# Fitting an antibody to an arginine-rich patch on a TetR family protein

The surface this antibody covers is built around a short helix and its flanking loops, with neighbouring helices along the rim. It mixes positively charged arginines with aromatic rings and small polar side chains. The target is a TetR family regulatory protein from Actinomycetes, possibly just one domain of it.

Target: MLLVTATNDLRERRRLATQGEIEAVALELFAERGSERTTVEDIAAAAGVSQRTFFRYFPTKEDAALGVNRSFQEAFTAELARGRNVFEAVEATLAGLRTRDGAVERLLRVRCLLARDDNLNRAAIAFDTQACHSNQKLMGGTLRARVVMETVSVALRASLDDWALRRHDGEDADLLEIFREACRYTNLTETP

Starting antibody Fv: VH: EVQLVQSGAEVKKPGSSVKVSCKASGYTFSSSSINWVRQAPGQGLEWMGEIDLFDDEIFYAQKFQGRVTITADKSTSTAYMELSSLRSEDTAVYYCARSGDGDGRGVALDYWGQGTTVTVSS VL: DIQMTQSPSSLSASVGDRVTITCRISENSRFGLAWYQQKPGKAPKLLIYAADKLEDGVPSRFSGSGSGTDFTLTISSLQPEDFATYYCQHFSRDSLTFGQGTKLEIK

H: and L: mark heavy- and light-chain residues, numbered sequentially along each chain, and unprefixed residues belong to the target. All structures and outcomes here are computed, not measured. Each variant is built on, and compared with, the best design so far.

## 1. Neighbours in CDR-H2

Problem: H:Ile58 grazes Arg11, and H:Phe59 lies against Arg56. What do H:p.Ile58Lys and H:p.Phe59Leu do?

Solution: The variant ranks far lower and is dropped. Its pose is too uncertain to read. Lysine may be repelled by Arg11, or leucine may lack the flat face that suits an arginine.

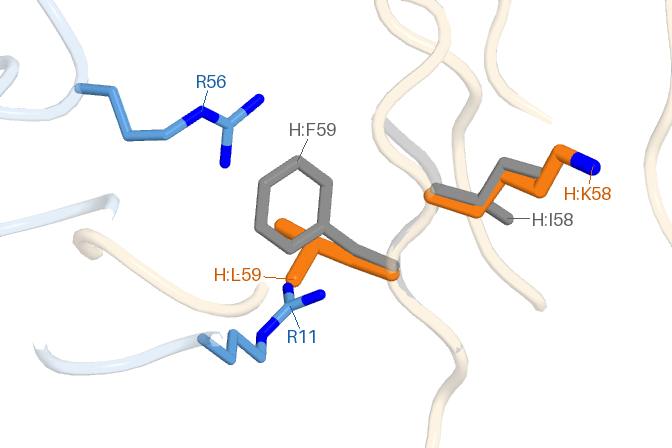
H:p.Phe59Leu and H:p.Ile58Lys near Arg11 and Arg56, overlaid on the earlier pose, with old side chains gray, new ones orange and target residues blue. Each close-up shows one of several predicted models, with close polar atoms joined by dashes; the text counts only contacts that most of the models share.

## 2. Around Arg52

Problem: H:Glu50 forms salt bridges with Arg52 and Arg56, while H:Ser99 hydrogen-bonds to Arg52. How do H:p.Glu50Trp and H:p.Ser99Leu fare?

Solution: They underperform in silico, and the starting design stays. No reliable pose emerges, but stripping polar partners from these arginines is a plausible cost.

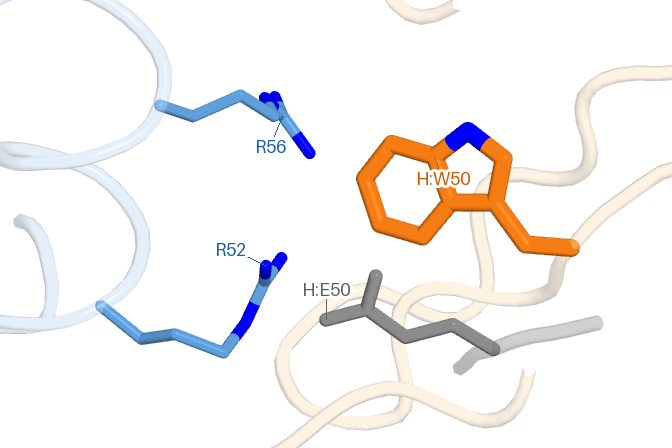
H:p.Glu50Trp beside Arg52 and Arg56.

## 3. Around Phe55

Problem: H:Val107 touches Phe55, and L:Phe31 covers Phe55, Phe58 and Pro59. What follows from H:p.Val107Ala and L:p.Phe31Pro?

Solution: This pair is predicted to bind worse and is set aside. Alanine meets Arg52 instead, proline misses Phe58, and H:Glu50 loses its bridge to Arg56. Proline may constrain CDR-L1 awkwardly.

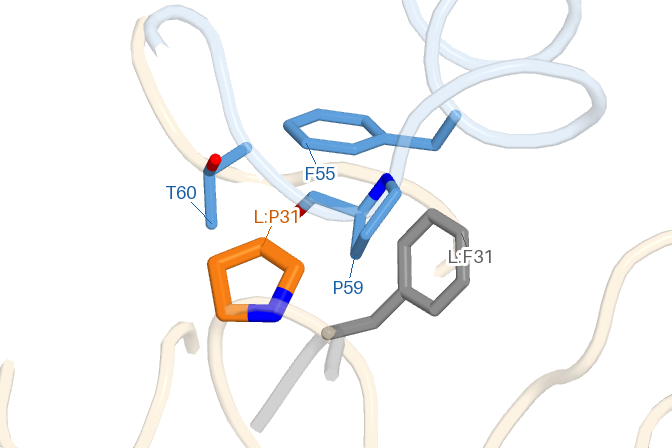
L:p.Phe31Pro with Phe55, Pro59 and Thr60.

## 4. A ring and a glycine

Problem: H:Phe54 rests on Gly48, Val49 and Ser50, while H:Gly102 skims Glu41 and Gln51. What about H:p.Phe54Gln with H:p.Gly102Glu?

Solution: The variant ranks higher, and both changes carry forward. Glutamine hydrogen-bonds to Ser50, suggesting that this loop suits a polar partner. Glutamate only brushes Phe55, but the CDR-H3 backbone gains hydrogen bonds to Pro59 and Arg52, so either change could be responsible.

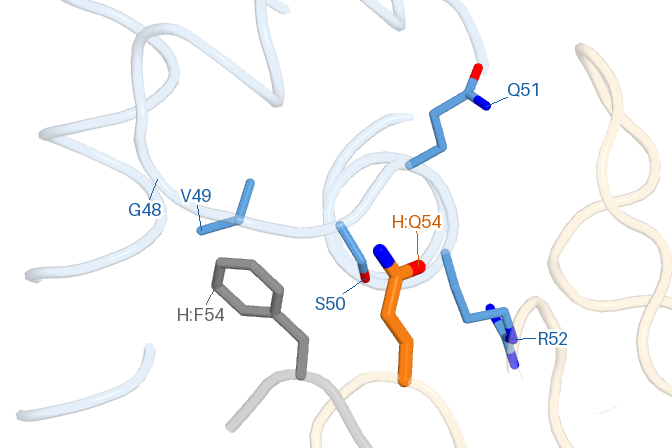
H:p.Phe54Gln beside the stretch from Gly48 to Arg52.

## 5. Heavy-chain aspartates

Problem: H:Asp55 hydrogen-bonds to Thr53, H:Asp101 grazes Phe55, and H:Asp103 touches Phe55 and Thr60. What comes of H:p.Asp55Glu, H:p.Asp101Tyr and H:p.Asp103Gly?

Solution: The ranking is about level, so none is kept. Glutamate bonds to Ser50 and Thr53, and tyrosine lies against Gln51, Arg52 and Phe55. Glycine loses contact and the recent CDR-H3 backbone bonds disappear, so gains and losses may cancel.

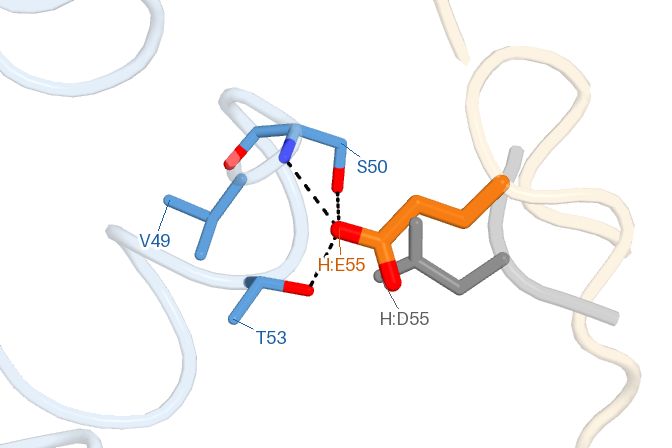
H:p.Asp55Glu with Val49, Ser50 and Thr53.

## 6. Tryptophan in each chain

Problem: H:Glu50 bridges Arg52 and Arg56. L:Arg30 pairs with Asp63, bonds to the Tyr57 backbone and sits against the like-charged Arg70. How do H:p.Glu50Trp and L:p.Arg30Trp compare?

Solution: Predicted binding is far worse, and both are discarded. The model finds no trustworthy pose. Each change swaps a salt-bridging charge for a bulky ring, which probably matters at both sites.

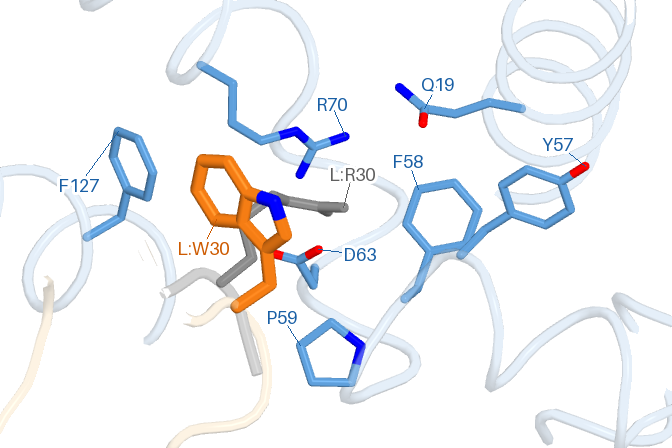
L:p.Arg30Trp overlaid on the earlier pose, near Tyr57, Asp63 and Arg70.

## 7. Leucine in each CDR3

Problem: H:Gly106 bonds to Arg52 through its backbone, and L:Phe91 leans on Arg56. What happens with H:p.Gly106Leu and L:p.Phe91Leu?

Solution: The variant underperforms by a wide margin in silico and is dropped. H:Leu106 adds contact with Gln51 and Phe55, and L:Leu91 touches Arg52 and Arg56. However, the pose shifts and L:Arg30 loses Asp63 and Tyr57. Crowding at H:106 or the missing ring could be the cause.

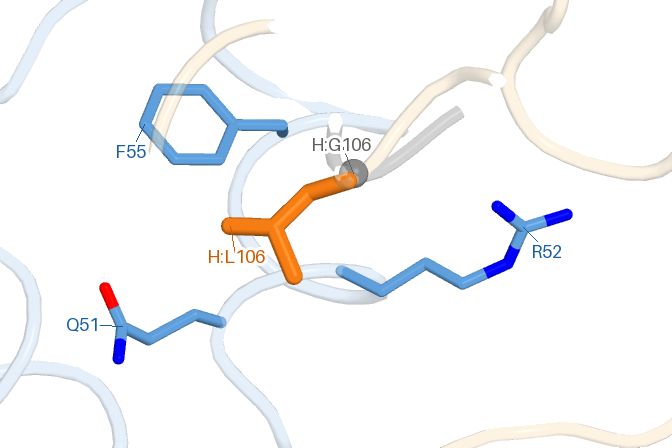
H:p.Gly106Leu with Gln51, Arg52 and Phe55.

## 8. Moving an aromatic

Problem: H:Asp103 touches Phe55 and Thr60, while L:Phe31 spans Arg56 to Pro59. Where do H:p.Asp103Tyr and L:p.Phe31Leu land?

Solution: They rank far lower, and neither stays. Tyrosine finds no stable partner, leucine misses Pro59, and the CDR-H3 backbone bonds to Pro59 and Arg52 vanish. The tyrosine may be unsettling that loop.

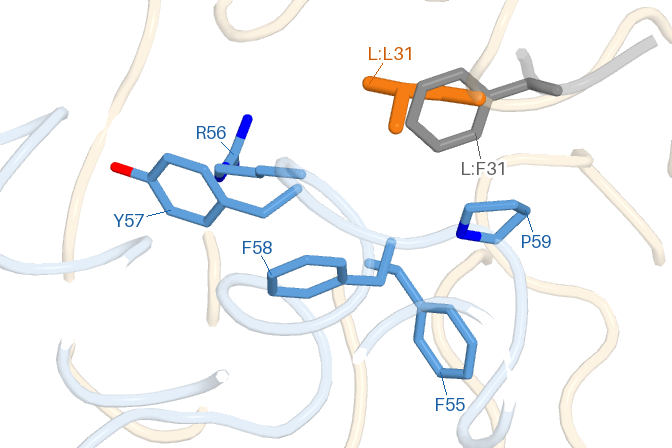
L:p.Phe31Leu beside the stretch from Phe55 to Pro59.

## 9. Alanine and methionine

Problem: H:Gly106 offers Arg52 a backbone hydrogen bond, and L:Phe31 lies along Arg56 to Pro59. What do H:p.Gly106Ala and L:p.Phe31Met bring?

Solution: This variant outperforms the best design so far in silico and replaces it. Alanine keeps the bond while nestling against Gln51, Arg52 and Phe55, and methionine meets Phe55 and Pro59. The pose shifts, with H:Asn35 now bonding to Arg52. A methyl group and a flexible chain may both fit this patch well.

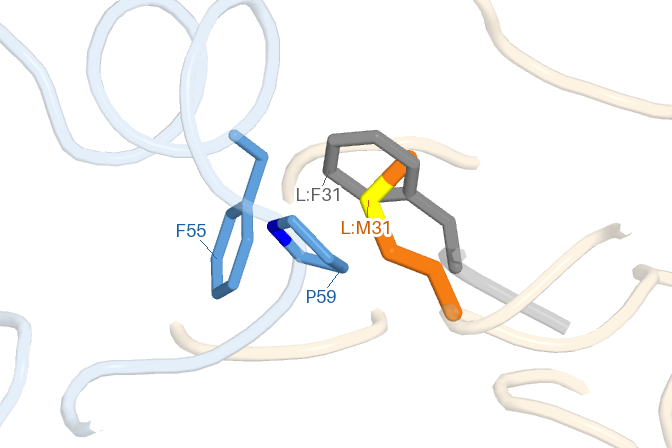
L:p.Phe31Met with Phe55 and Pro59.

## 10. Facing Ser50 and Gln51

Problem: H:Asp55 touches Val49 and hydrogen-bonds to Ser50 and Thr53, while the H:Asp103 backbone bonds to Gln51. What is the effect of H:p.Asp55Phe and H:p.Asp103Ser?

Solution: The pair ranks lower and is not adopted. Serine preserves the backbone bond, but H:Phe55 retains only the Val49 contact. A ring cannot replace the carboxylate's hydrogen bonds, which is the likelier cost.

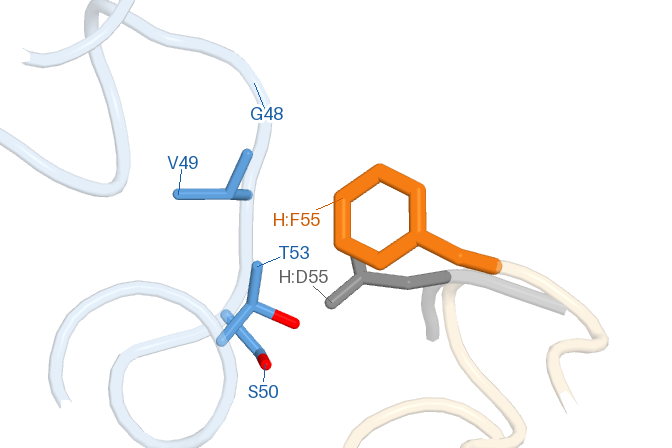
H:p.Asp55Phe with Gly48, Val49, Ser50 and Thr53.

## 11. Revisiting H:54 and L:31

Problem: H:Gln54 rests on Ser50, and L:Met31 on Phe55 and Pro59. How does the design respond to H:p.Gln54Lys and L:p.Met31Phe?

Solution: It is predicted to bind worse, so glutamine and methionine remain. Phenylalanine touches the same residues as methionine, and lysine adds Val49. The contacts do not explain the drop.

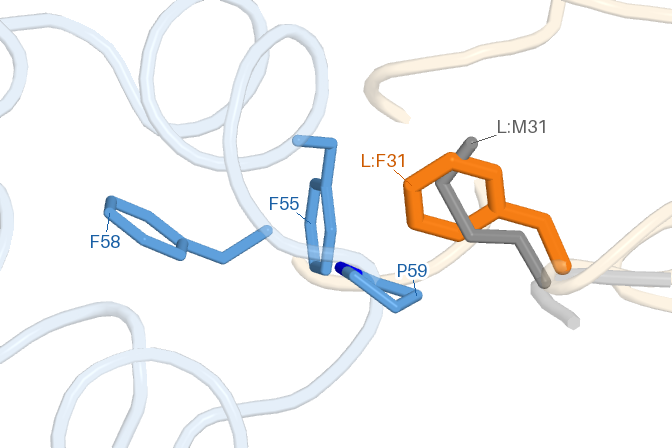
L:p.Met31Phe with Phe55, Phe58 and Pro59.

## 12. Positive charge and a shorter side chain

Problem: H:Glu102 grazes Gln51, H:Val107 touches Phe55, and L:Gly32 has no lasting contact. What do H:p.Glu102Arg, H:p.Val107Ala and L:p.Gly32Lys produce?

Solution: The variant ranks higher and becomes the best design so far. Arginine only skims Gln51, alanine still meets Phe55, and lysine brushes Pro59 and Thr60. New hydrogen bonds from H:Asp52 to Ser50 and the H:Asp101 backbone to Gln51 suggest an indirect benefit, though salt bridges from H:Asp52 and H:Glu57 are lost. The same alanine appeared in lower-ranked variant 3, so its own effect is unclear.

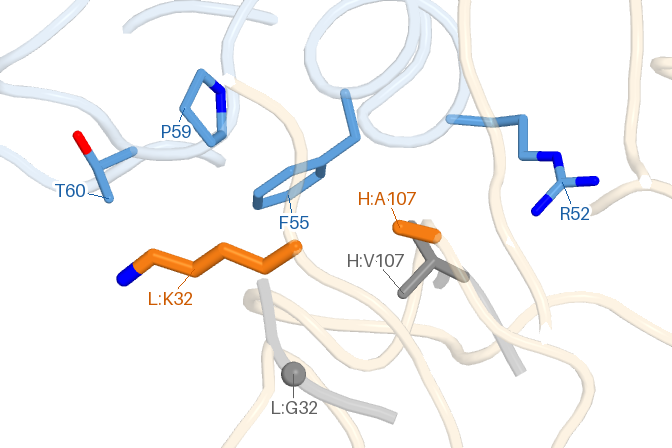
H:p.Val107Ala and L:p.Gly32Lys with Arg52, Phe55, Pro59 and Thr60.

## 13. A charge reversal near Arg15

Problem: L:Arg93 sits near the like-charged Arg15 and bonds to Arg56 through backbone atoms. H:Gly104 and L:Leu96 lightly touch Phe55 and Arg52, respectively. What about H:p.Gly104Val, L:p.Arg93Glu and L:p.Leu96Phe?

Solution: Together they underperform badly in silico and are dropped. Glutamate bridges to Arg15, valine meets Phe55 and phenylalanine meets Arg52, yet H:Asp101 loses its Gln51 bond. These contacts hardly explain the fall, though CDR-H3 may need its glycine's flexibility.

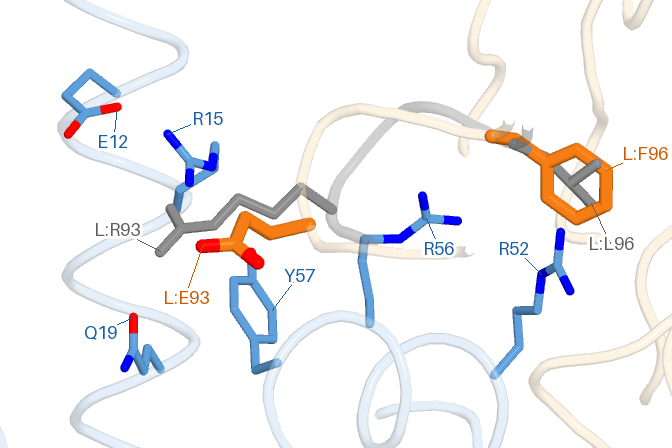
L:p.Arg93Glu and L:p.Leu96Phe with Arg15, Arg52, Arg56 and Tyr57.

## 14. Polar positions in the heavy chain

Problem: H:Asp55 bonds to Ser50 and Thr53, H:Ser99 touches Arg52, and the H:Asp103 backbone bonds to Gln51. How do H:p.Asp55Leu, H:p.Ser99Trp and H:p.Asp103Tyr perform?

Solution: Predicted binding is much worse, and none is retained. In a shifted pose, leucine lies against Thr53 and Arg56 without hydrogen bonds, and tyrosine disengages. Tryptophan still touches Arg52, but H:Asn35 loses its bond there. Bulk has probably displaced useful polar contacts.

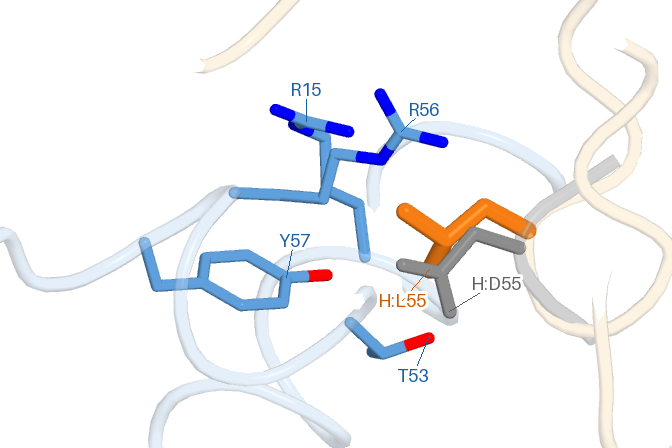
H:p.Asp55Leu with Arg15, Thr53, Arg56 and Tyr57.

## 15. The CDR-H3 aspartates

Problem: H:Asp101 and H:Asp103 both bond to Gln51 through their backbones. What results from H:p.Asp101Thr and H:p.Asp103His?

Solution: The variant ranks far lower, so the aspartates stay. Both bonds disappear, leaving threonine grazing Gln51 and histidine grazing Glu41. Side chains may matter here by shaping the loop that presents the backbone.

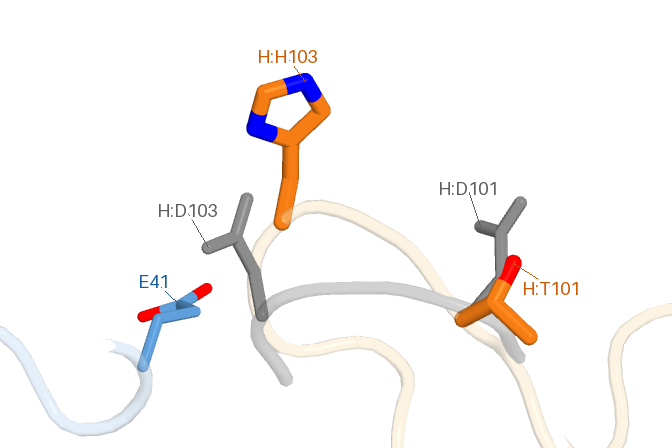
H:p.Asp103His and H:p.Asp101Thr, shown with Glu41.

## 16. Salt-bridge positions

Problem: H:Glu50 bridges Arg52 and Arg56, H:Gly104 skims Phe55, and L:Arg30 engages Tyr57, Asp63 and Arg70. What do H:p.Glu50Asp, H:p.Gly104His and L:p.Arg30Glu do?

Solution: They underperform heavily in silico and are discarded. Aspartate keeps the bridges and histidine meets Phe55, but L:Glu30 loses steady contact while L:Met31 leaves Tyr57 and Phe58. Repulsion from Asp63 is a likely contributor, and losing the glycine may add to it.

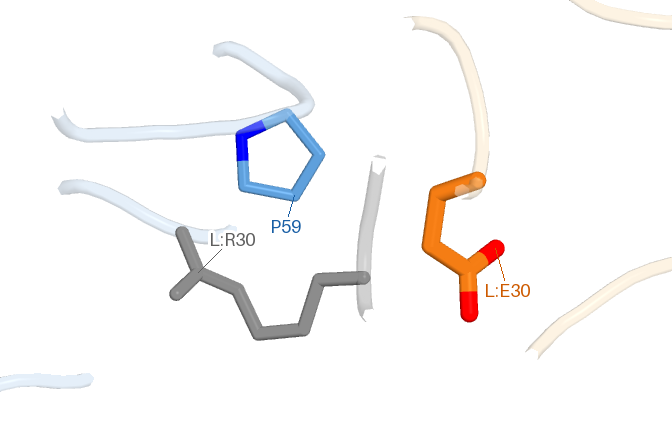
L:p.Arg30Glu, shown with Pro59.

## 17. Either side of Arg56

Problem: H:Phe59 lies against Arg56, and L:Arg93 bonds to it through backbone atoms while sitting near Arg15. How do H:p.Phe59Trp and L:p.Arg93Leu fare?

Solution: The variant ranks about the same and is not kept. Tryptophan maintains the Arg56 contact, while leucine preserves the backbone bonds and touches Tyr57. Both positions appear to tolerate changes that leave these interactions intact.

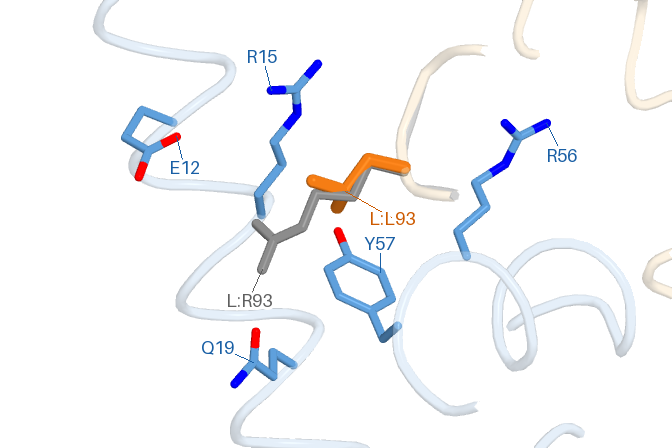
L:p.Arg93Leu with Arg15, Arg56 and Tyr57.

## What this target wants

Variant 12 is the overall best, ranking far higher than the start, with a confidently predicted interface. It carries H:p.Phe54Gln, H:p.Gly102Arg, H:p.Gly106Ala, H:p.Val107Ala, L:p.Phe31Met and L:p.Gly32Lys.

Final design: VH: EVQLVQSGAEVKKPGSSVKVSCKASGYTFSSSSINWVRQAPGQGLEWMGEIDLQDDEIFYAQKFQGRVTITADKSTSTAYMELSSLRSEDTAVYYCARSGDRDGRAAALDYWGQGTTVTVSS VL: DIQMTQSPSSLSASVGDRVTITCRISENSRMKLAWYQQKPGKAPKLLIYAADKLEDGVPSRFSGSGSGTDFTLTISSLQPEDFATYYCQHFSRDSLTFGQGTKLEIK

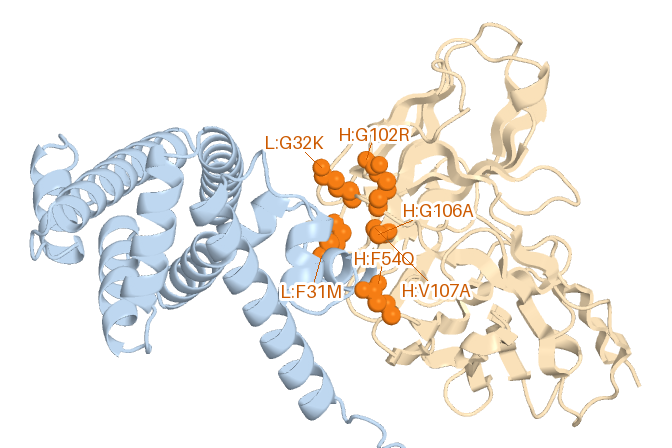
The final complex, with the target pale blue, the binder pale orange and side chains that differ from the start as orange spheres.

Every variant combines changes, so lessons about single positions are inferences. The predictions favor surrounding Arg52 and Arg56 with an acid at H:50, a polar H:Asn35, a small H:Ser99 and aromatic rings at H:59 and L:91. Ser50 and Thr53 suit polar CDR-H2 residues, especially a carboxylate at H:55 beside H:Gln54.

The stretch from Phe55 to Pro59 suits modest nonpolar side chains: alanines at H:106 and H:107, and methionine at L:31. At the rim, L:Arg30 pairs with Asp63 and L:Asp94 with Arg15, while the backbones of H:Asp101 and H:Asp103 hold Gln51.

The predictions argue against bulky residues at H:50, H:99 and H:103, hydrophobic ones at H:55, and replacing L:Arg30 or H:Gly104. They also caution against adding contacts at the expense of existing hydrogen bonds and salt bridges.